The target was the DIX domain of Axin-like protein 1 from Caenorhabditis briggsae. Its binding site combined an exposed strand edge with a neighbouring helix and loops, where hydrophobic side chains lay among polar and acidic ones.

Target sequence: EIQKLTVELRYENDVPMVAKISANQSVTLRYFRHLFGLHYSDNCRFFFKSTCEDGSAHYQWTLLFQDDDILPVFQNRITAICRMCP

Starting design, a 94-residue minibinder: SVASTKKVPVYGYTLALYFDKNGDLLAVKLIDENGNVVDEAEFDPVSEDEIRVEVYFAMPDGKLVPLGTLAIRQARRVFRILLRFFLRRRARRQ

Predicted complex (target, then binder):
């Protein structure tokens, strides 16, 4: 059975949109934009829930902006917030 | 032809998804409280080699409502309709 990866996107404070995808490779920001129909003209910043390496918190939000960036997986899901750039 | 319909509430609007007998998405509409279609898309048939993804919408209580197993190009359009709706809601609060 193919393992599924849950990918979640929340715009600001609205309710999340979610897709479950086949996860046999890392997910890039380019693929994530494609999956959610995000346009570069939307002028959004993307923050991803990730492991806090020094253990000072349960998780942290990592800003990513390069299309080739590999998205962090936290607790078996990719959790993203889109916030409008000022 | 339409064989089934799924209707999902979204902040007082209705997101309506229309499926054929094979479970493939034919159309999606965002319908306001008065019954007016305010956004929509129609889809050409999905080929067997297209990658499909399970799509959900989270309710405010955190429960996931399935929207269907959709081709990526269909999922993109459904997500785009929702994103435009969220952007318009935010703009109206200014």
């Amino acid at each position: 059975e193919i393992q599924k990866l849950t990918v979640e996107l929340r715009y600001e404070n609205d309710v999340p949109m979610v897709a479950k995808i086949s996860a046999n490779q890392s997910v890039t920001l380019r693929y994530f934009r494609h999956l959610f129909g995000l346009h570069y003209s939307d002028n959004c910043r993307f923050f991803f829930k990730s492991t806090c390496e020094d253990g000072s918190a349960h998780y942290q939000w990592t800003l990513l902006f390069q299309d080739d960036d590999i998205l962090p997986v936290f607790q078996n899901r990719i959790t993203a917030i889109c916030r409008m750039c000022p | 032809s339409v064989a089934s319909t799924k209707k999902v509430p979204v902040y007082g609007y209705t997101l309506a998804l229309y499926f054929d007998k094979n479970g493939d998405l034919l159309a999606v509409k965002l319908i306001d409280e008065n019954g007016n279609v305010v956004d929509e898309a129609e889809f050409d048939p999905v080929s067997e080699d297209e990658i499909r993804v399970e799509v959900y919408f989270a309710m405010p209580d955190g429960k996931l409502v399935p929207l269907g197993t959709l081709a990526i190009r269909q999922a993109r359009r459904v997500f785009r309709i929702l994103l435009r709706f969220f952007l318009r809601r935010r703009a109206r609060r200014q």

The binder paired one strand with target Pro16, Val18 and Lys20 and laid its helix alongside. All structures and binding outcomes described here were predicted by a model, and none was measured experimentally. Each mutant was made from and compared with the working design, the best so far, which was initially the starting design.

Changing binder alanine 58 to leucine gave an equivalent predicted binder, and the edit was not kept. Both residues touched target Pro16 and made a backbone hydrogen bond with it, so the larger side chain appeared to add little.

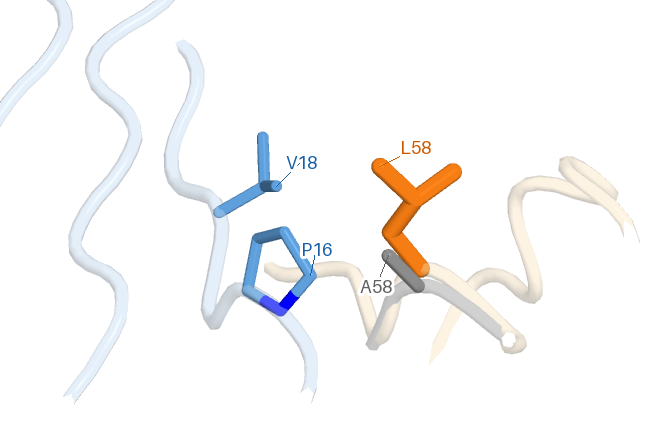
Alanine 58 to leucine beside target Pro16 and Val18, with the old side chain gray, the new one orange and target residues blue. Only one of the repeated predictions is pictured each time, with dashes for its possible hydrogen bonds; some don't hold up in repeat predictions, and the text doesn't count them.

Valine 55 to phenylalanine, with phenylalanine 79 to valine, produced a far poorer predicted binder. Binder Phe79 had rested against target Met17, Ala19 and Phe36, while Val55 only grazed target Val18 and Ala19. The mutant could not be placed reliably. Crowding at the strand or lost hydrophobic bulk on the helix could have been responsible.

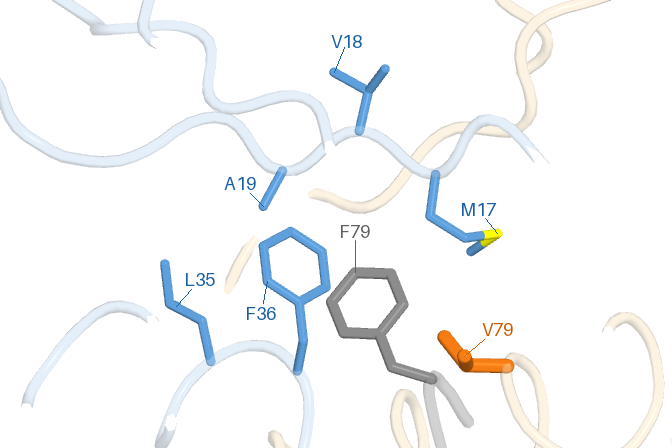
Phenylalanine 79 to valine, with target Met17, Val18, Ala19, Leu35 and Phe36.

The mutant combining isoleucine 72 to asparagine and leucine 83 to arginine was a much poorer predicted binder. Position 72 stayed at the fringe of the target helix. Arg83 retained leucine's contact with target Tyr11 and added a salt bridge to target Asp42, but the binder's own Tyr11 lost its hydrogen bonds. Placing a charge in partly hydrophobic surroundings may have cost more than the bridge returned, though neither edit was isolated.

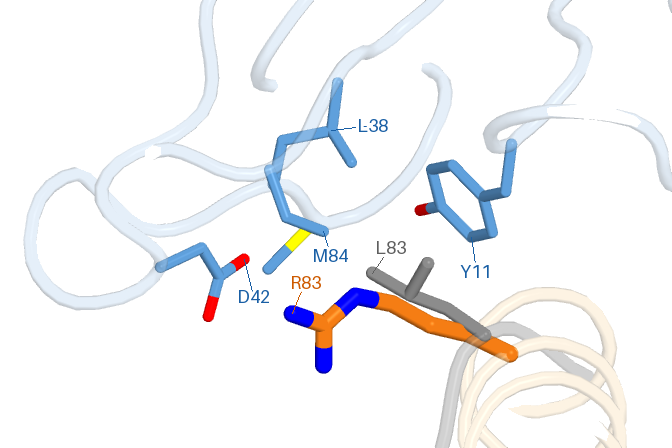
Leucine 83 to arginine among target Tyr11, Leu38, Asp42 and Met84.

Alanine 58 to arginine and phenylalanine 86 to glutamine together made a far poorer predicted binder. Arg58 formed a salt bridge with target Glu8 but approached the like charge of target Arg77. On the binder helix, Gln86 kept contact with target Asp14 and gave up the ring's contacts with target Tyr11 and Met17. Repulsion and reduced hydrophobic packing were both plausible costs.

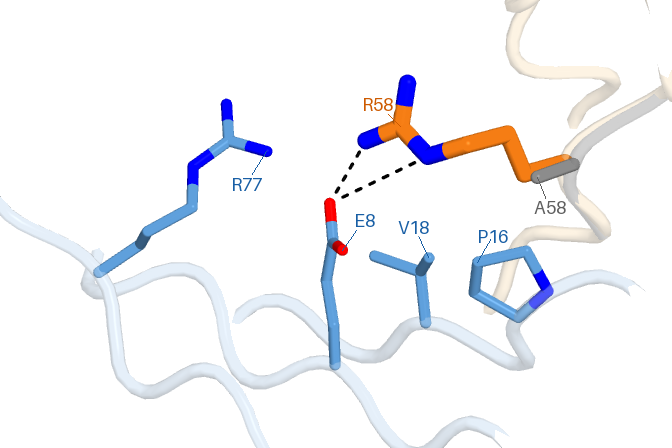
Alanine 58 to arginine near target Glu8, Pro16, Val18 and Arg77.

With tyrosine 11 to isoleucine and leucine 82 to lysine, the design became a far poorer predicted binder. The binder's loop tyrosine had hydrogen-bonded to target Asp14 and Val15, and Leu82 had lain against target Met17. A charged lysine would probably suit that methionine less well, but the modelled complex was too uncertain to establish new contacts.

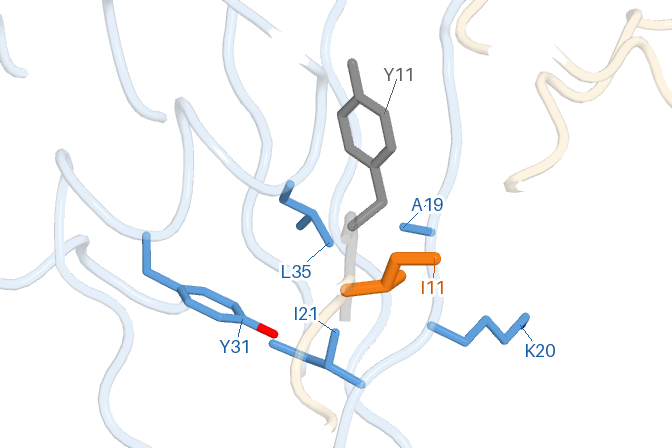
Tyrosine 11 to isoleucine, with the old binder laid onto the new pose, and target Ala19, Lys20, Ile21, Tyr31 and Leu35.

Tyrosine 11 to glycine, paired with leucine 83 to arginine, yielded a poorer predicted binder. Glycine left the contacts with target Asp14 and Val15 unfilled. Arg83 this time touched target Tyr11 and Leu38 and hydrogen-bonded to the backbone of target Phe36 and Gly37. Those bonds apparently did not offset the other changes, which included binder Phe57 and Pro60 leaving target Val15.

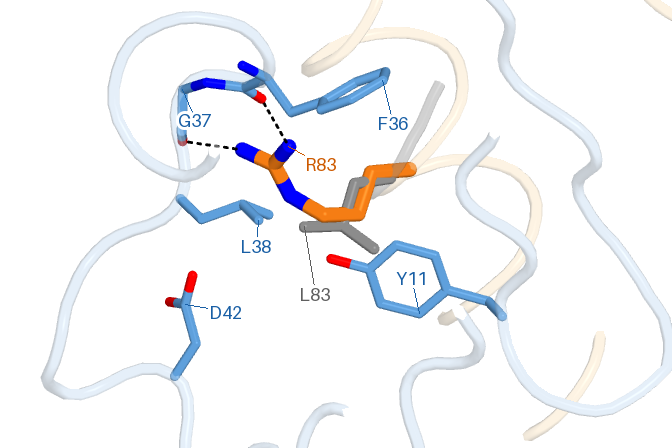
Leucine 83 to arginine with target Tyr11, Phe36, Gly37, Leu38 and Asp42.

Editing glutamate 54 to glutamine and arginine 80 to asparagine resulted in a much poorer predicted binder. Gln54 preserved the backbone pairing with target Lys20 but lost the salt bridge to target Lys4. The short Asn80 gave up arginine's hydrogen bonds to target Gly37 and His39 and its salt bridge to target Asp42. Each edit removed a complementary charge, and either could have contributed.

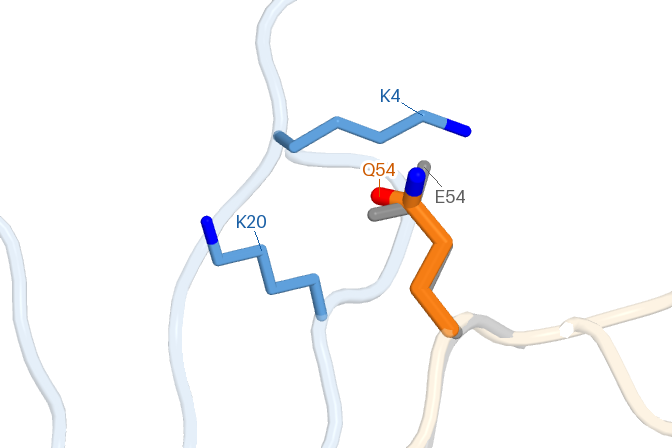
Glutamate 54 to glutamine beside target Lys4 and Lys20.

Arginine 76 to lysine left predicted binding about the same and was not carried forward. Lysine still touched target Gly37 but lacked arginine's hydrogen bonds to target His34, which binder Ile72 now contacted. Those bonds therefore seemed dispensable in this setting.

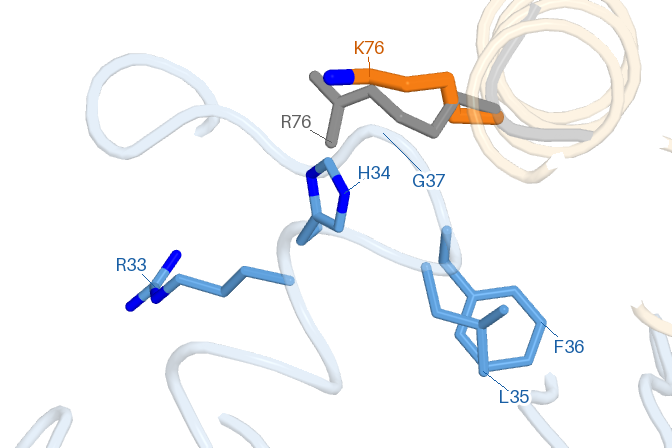
Arginine 76 to lysine along target Arg33 through Gly37.

Serine 1 to asparagine plus tyrosine 11 to leucine gave a poorer predicted binder. Position 1 had no lasting contact before or after. Leu11 lost tyrosine's hold on target Asp14 and Val15, while binder Phe86 left target Met17 and binder Arg90 lost its salt bridge to target Glu12. The contacts did not reveal which change mattered.

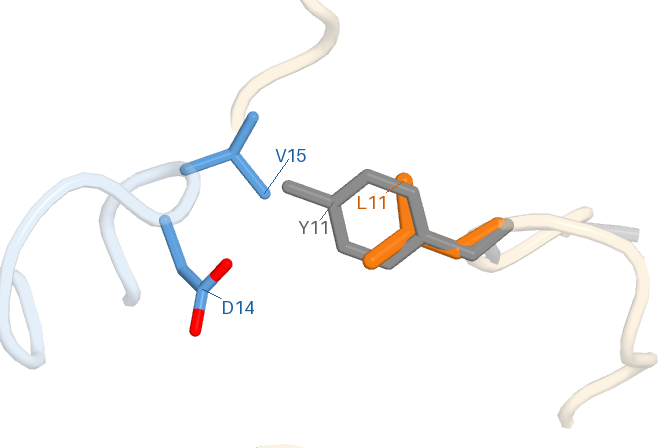
Tyrosine 11 to leucine near target Asp14 and Val15.

Changing leucine 83 to phenylalanine made a better predicted binder, which became the working design. From the binder helix, leucine had reached only target Tyr11. The ring kept that contact and extended to target Leu38, Asp42, Cys44 and Cys82. A larger, uncharged aromatic side chain probably filled a recess that leucine had left partly empty, without the cost of burying a charge.

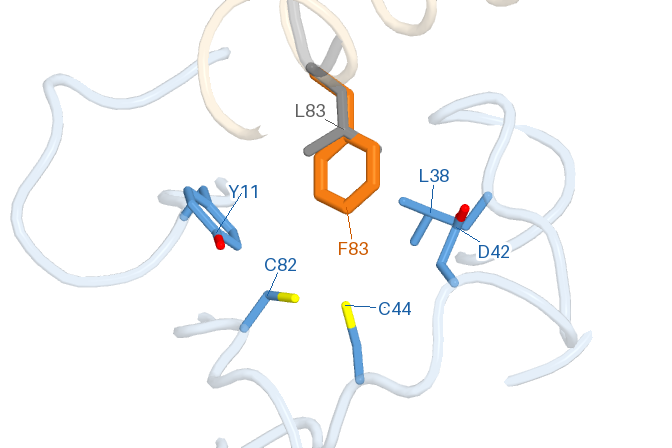
Leucine 83 to phenylalanine among target Tyr11, Leu38, Asp42, Cys44 and Cys82.

The mutant carrying tyrosine 11 to phenylalanine and glutamate 54 to tryptophan was a poorer predicted binder. Lacking the hydroxyl, Phe11 touched target Val15 without hydrogen-bonding to it. Trp54 spread from target Lys20 onto Ile2 and Lys4, but binder Ala58 lost its backbone bond to target Pro16. The added surface may not have compensated for disturbed strand pairing.

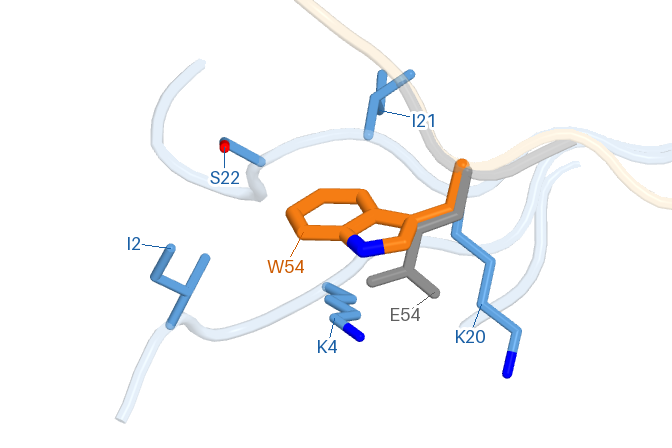
Glutamate 54 to tryptophan with target Ile2, Lys4, Lys20, Ile21 and Ser22.

Alanine 58 to leucine, combined with leucine 87 to valine, produced a far poorer predicted binder. Leu58 stayed paired with target Pro16 and also met target Val15, while binder Tyr11 lost its contacts with target Asp14 and Val15. The shorter Val87 still touched target Tyr11 but no longer reached target Met84.

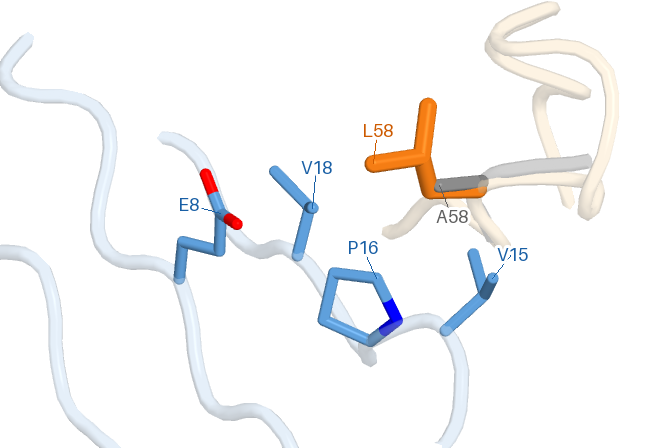
Alanine 58 to leucine near target Glu8, Val15, Pro16 and Val18.

On its own, leucine 87 to valine gave a comparable predicted binder, and the working design kept leucine. Contact with target Met84 again disappeared, perhaps balanced by gains such as a salt bridge from binder Arg90 to target Asp14. The preceding drop thus seemed to require Leu58 in combination with Val87 or Phe83, since Leu58 had been tolerated in the starting design.

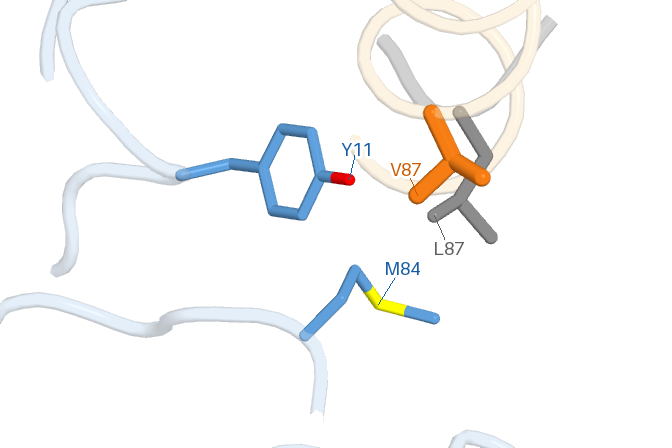
Leucine 87 to valine beside target Tyr11 and Met84.

Tyrosine 11 to glycine with valine 38 to leucine made neither a better nor a poorer predicted binder, and both edits were set aside. Binder position 38 remained out of contact. Gly11 released target Asp14 and Val15, while binder Phe57 gained target Met17 and binder Arg90 gained target Met84. The loop tyrosine appeared not to be essential in this background.

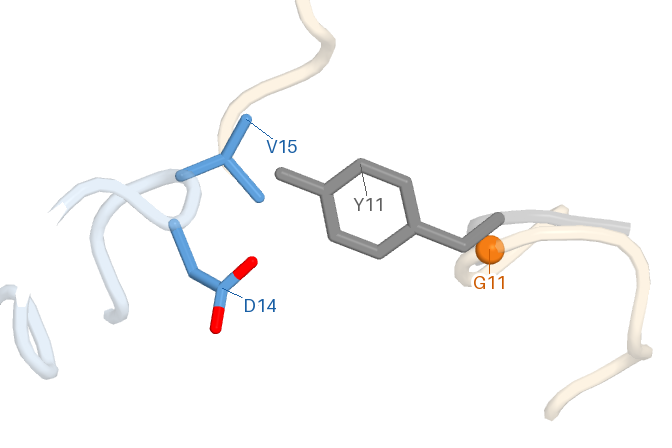
Tyrosine 11 to glycine near target Asp14 and Val15.

After arginine 80 to asparagine and phenylalanine 86 to leucine, the design was a poorer predicted binder. Asn80 held the hydrogen bond to the backbone of target Gly37 but fell short of target His39 and Asp42. Leu86 kept target Tyr11 and Asp14 and lost target Met17. Both losses echoed earlier mutants, suggesting that reach mattered at one or both positions.

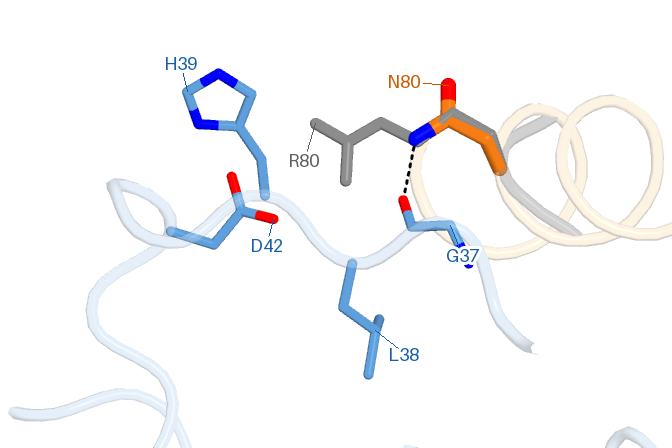
Arginine 80 to asparagine with target Gly37, Leu38, His39 and Asp42.

Tyrosine 56 to tryptophan and phenylalanine 57 to methionine yielded a slightly better predicted binder, and both entered the working design. These strand positions kept their partners, target Val18 and Lys20 for Trp56 and target Val15 for Met57. Binder Phe86 also gained target Val15, but the contacts offered no clear explanation for the small improvement.

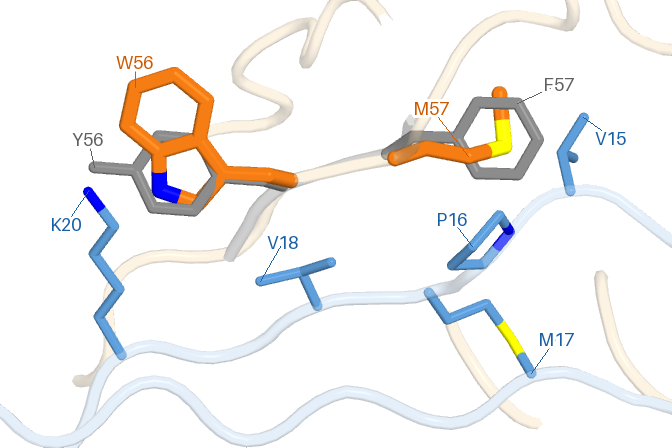
Tyrosine 56 to tryptophan and phenylalanine 57 to methionine along target Val15 through Val18 and Lys20.

Returning tryptophan 56 to tyrosine while changing isoleucine 72 to glutamate gave a better predicted binder, the new working design. Tyr56 made the same contacts as tryptophan. Whereas Ile72 had only brushed target Tyr31 and His34, Glu72 lay against that tyrosine and hydrogen-bonded to it. A carboxylate suits a tyrosine hydroxyl and may explain the gain, although the edits were not separated.

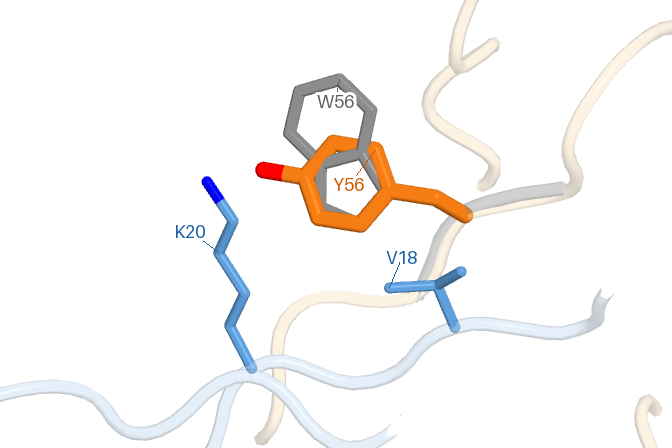
Tryptophan 56 to tyrosine beside target Val18 and Lys20.

Tyrosine 56 to arginine together with alanine 58 to tryptophan made a poorer predicted binder, so neither was kept. Backbone pairing survived at both positions, and Trp58 added a hydrogen bond to target Glu8. However, Arg56 brought a positive charge close to target Lys20, and binder Glu72 no longer packed against target Tyr31. These changes may have outweighed the added bond.

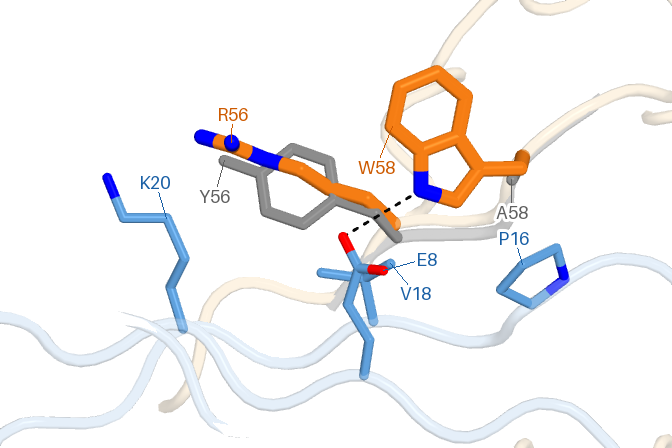
Tyrosine 56 to arginine and alanine 58 to tryptophan with target Glu8, Pro16, Val18 and Lys20.

The best design overall carried phenylalanine 57 to methionine, isoleucine 72 to glutamate and leucine 83 to phenylalanine. It was a far better predicted binder than the start, with a confidently modelled interface.

Final sequence: SVASTKKVPVYGYTLALYFDKNGDLLAVKLIDENGNVVDEAEFDPVSEDEIRVEVYMAMPDGKLVPLGTLAERQARRVFRILFRFFLRRRARRQ

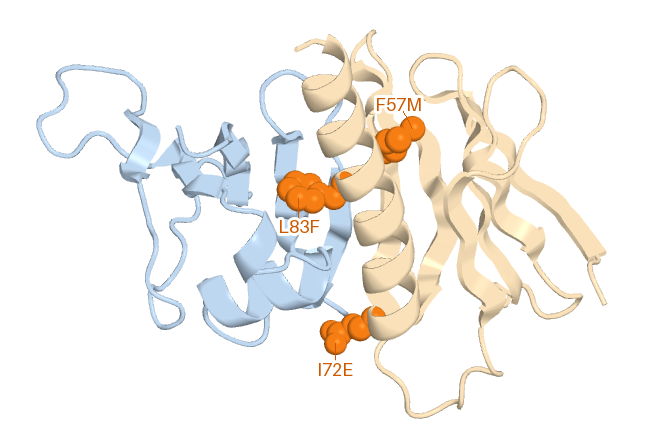
The final complex, with the target pale blue, the binder pale orange and side chains that differ from the start as orange spheres.

Overall, the predictions favored a binder strand whose positions 54, 56 and 58 paired through the backbone with target Lys20, Val18 and Pro16, with an aromatic residue at 56 and alanine sufficient at 58. Beside it, they favored a helix presenting Phe79, Leu82, Phe83 and Phe86 to the surface around target Tyr11 and Met17. The clearest evidence supported phenylalanine at 83, whereas most other preferences rested on paired edits. At the rim, the favored design placed Glu72 against target Tyr31 and the long, positive Arg80 against target His39 and Asp42.

Conservative edits at binder positions 76 and 87 were tolerated. The predictions disfavored mutants that shrank Phe79, Arg80 or Phe86, replaced Glu54, or put positive charges at positions 82 and 83 or next to target Lys20 and Arg77. Bulk at position 58 brought no predicted benefit, and most mutants lacking binder Tyr11 fared worse, though not all.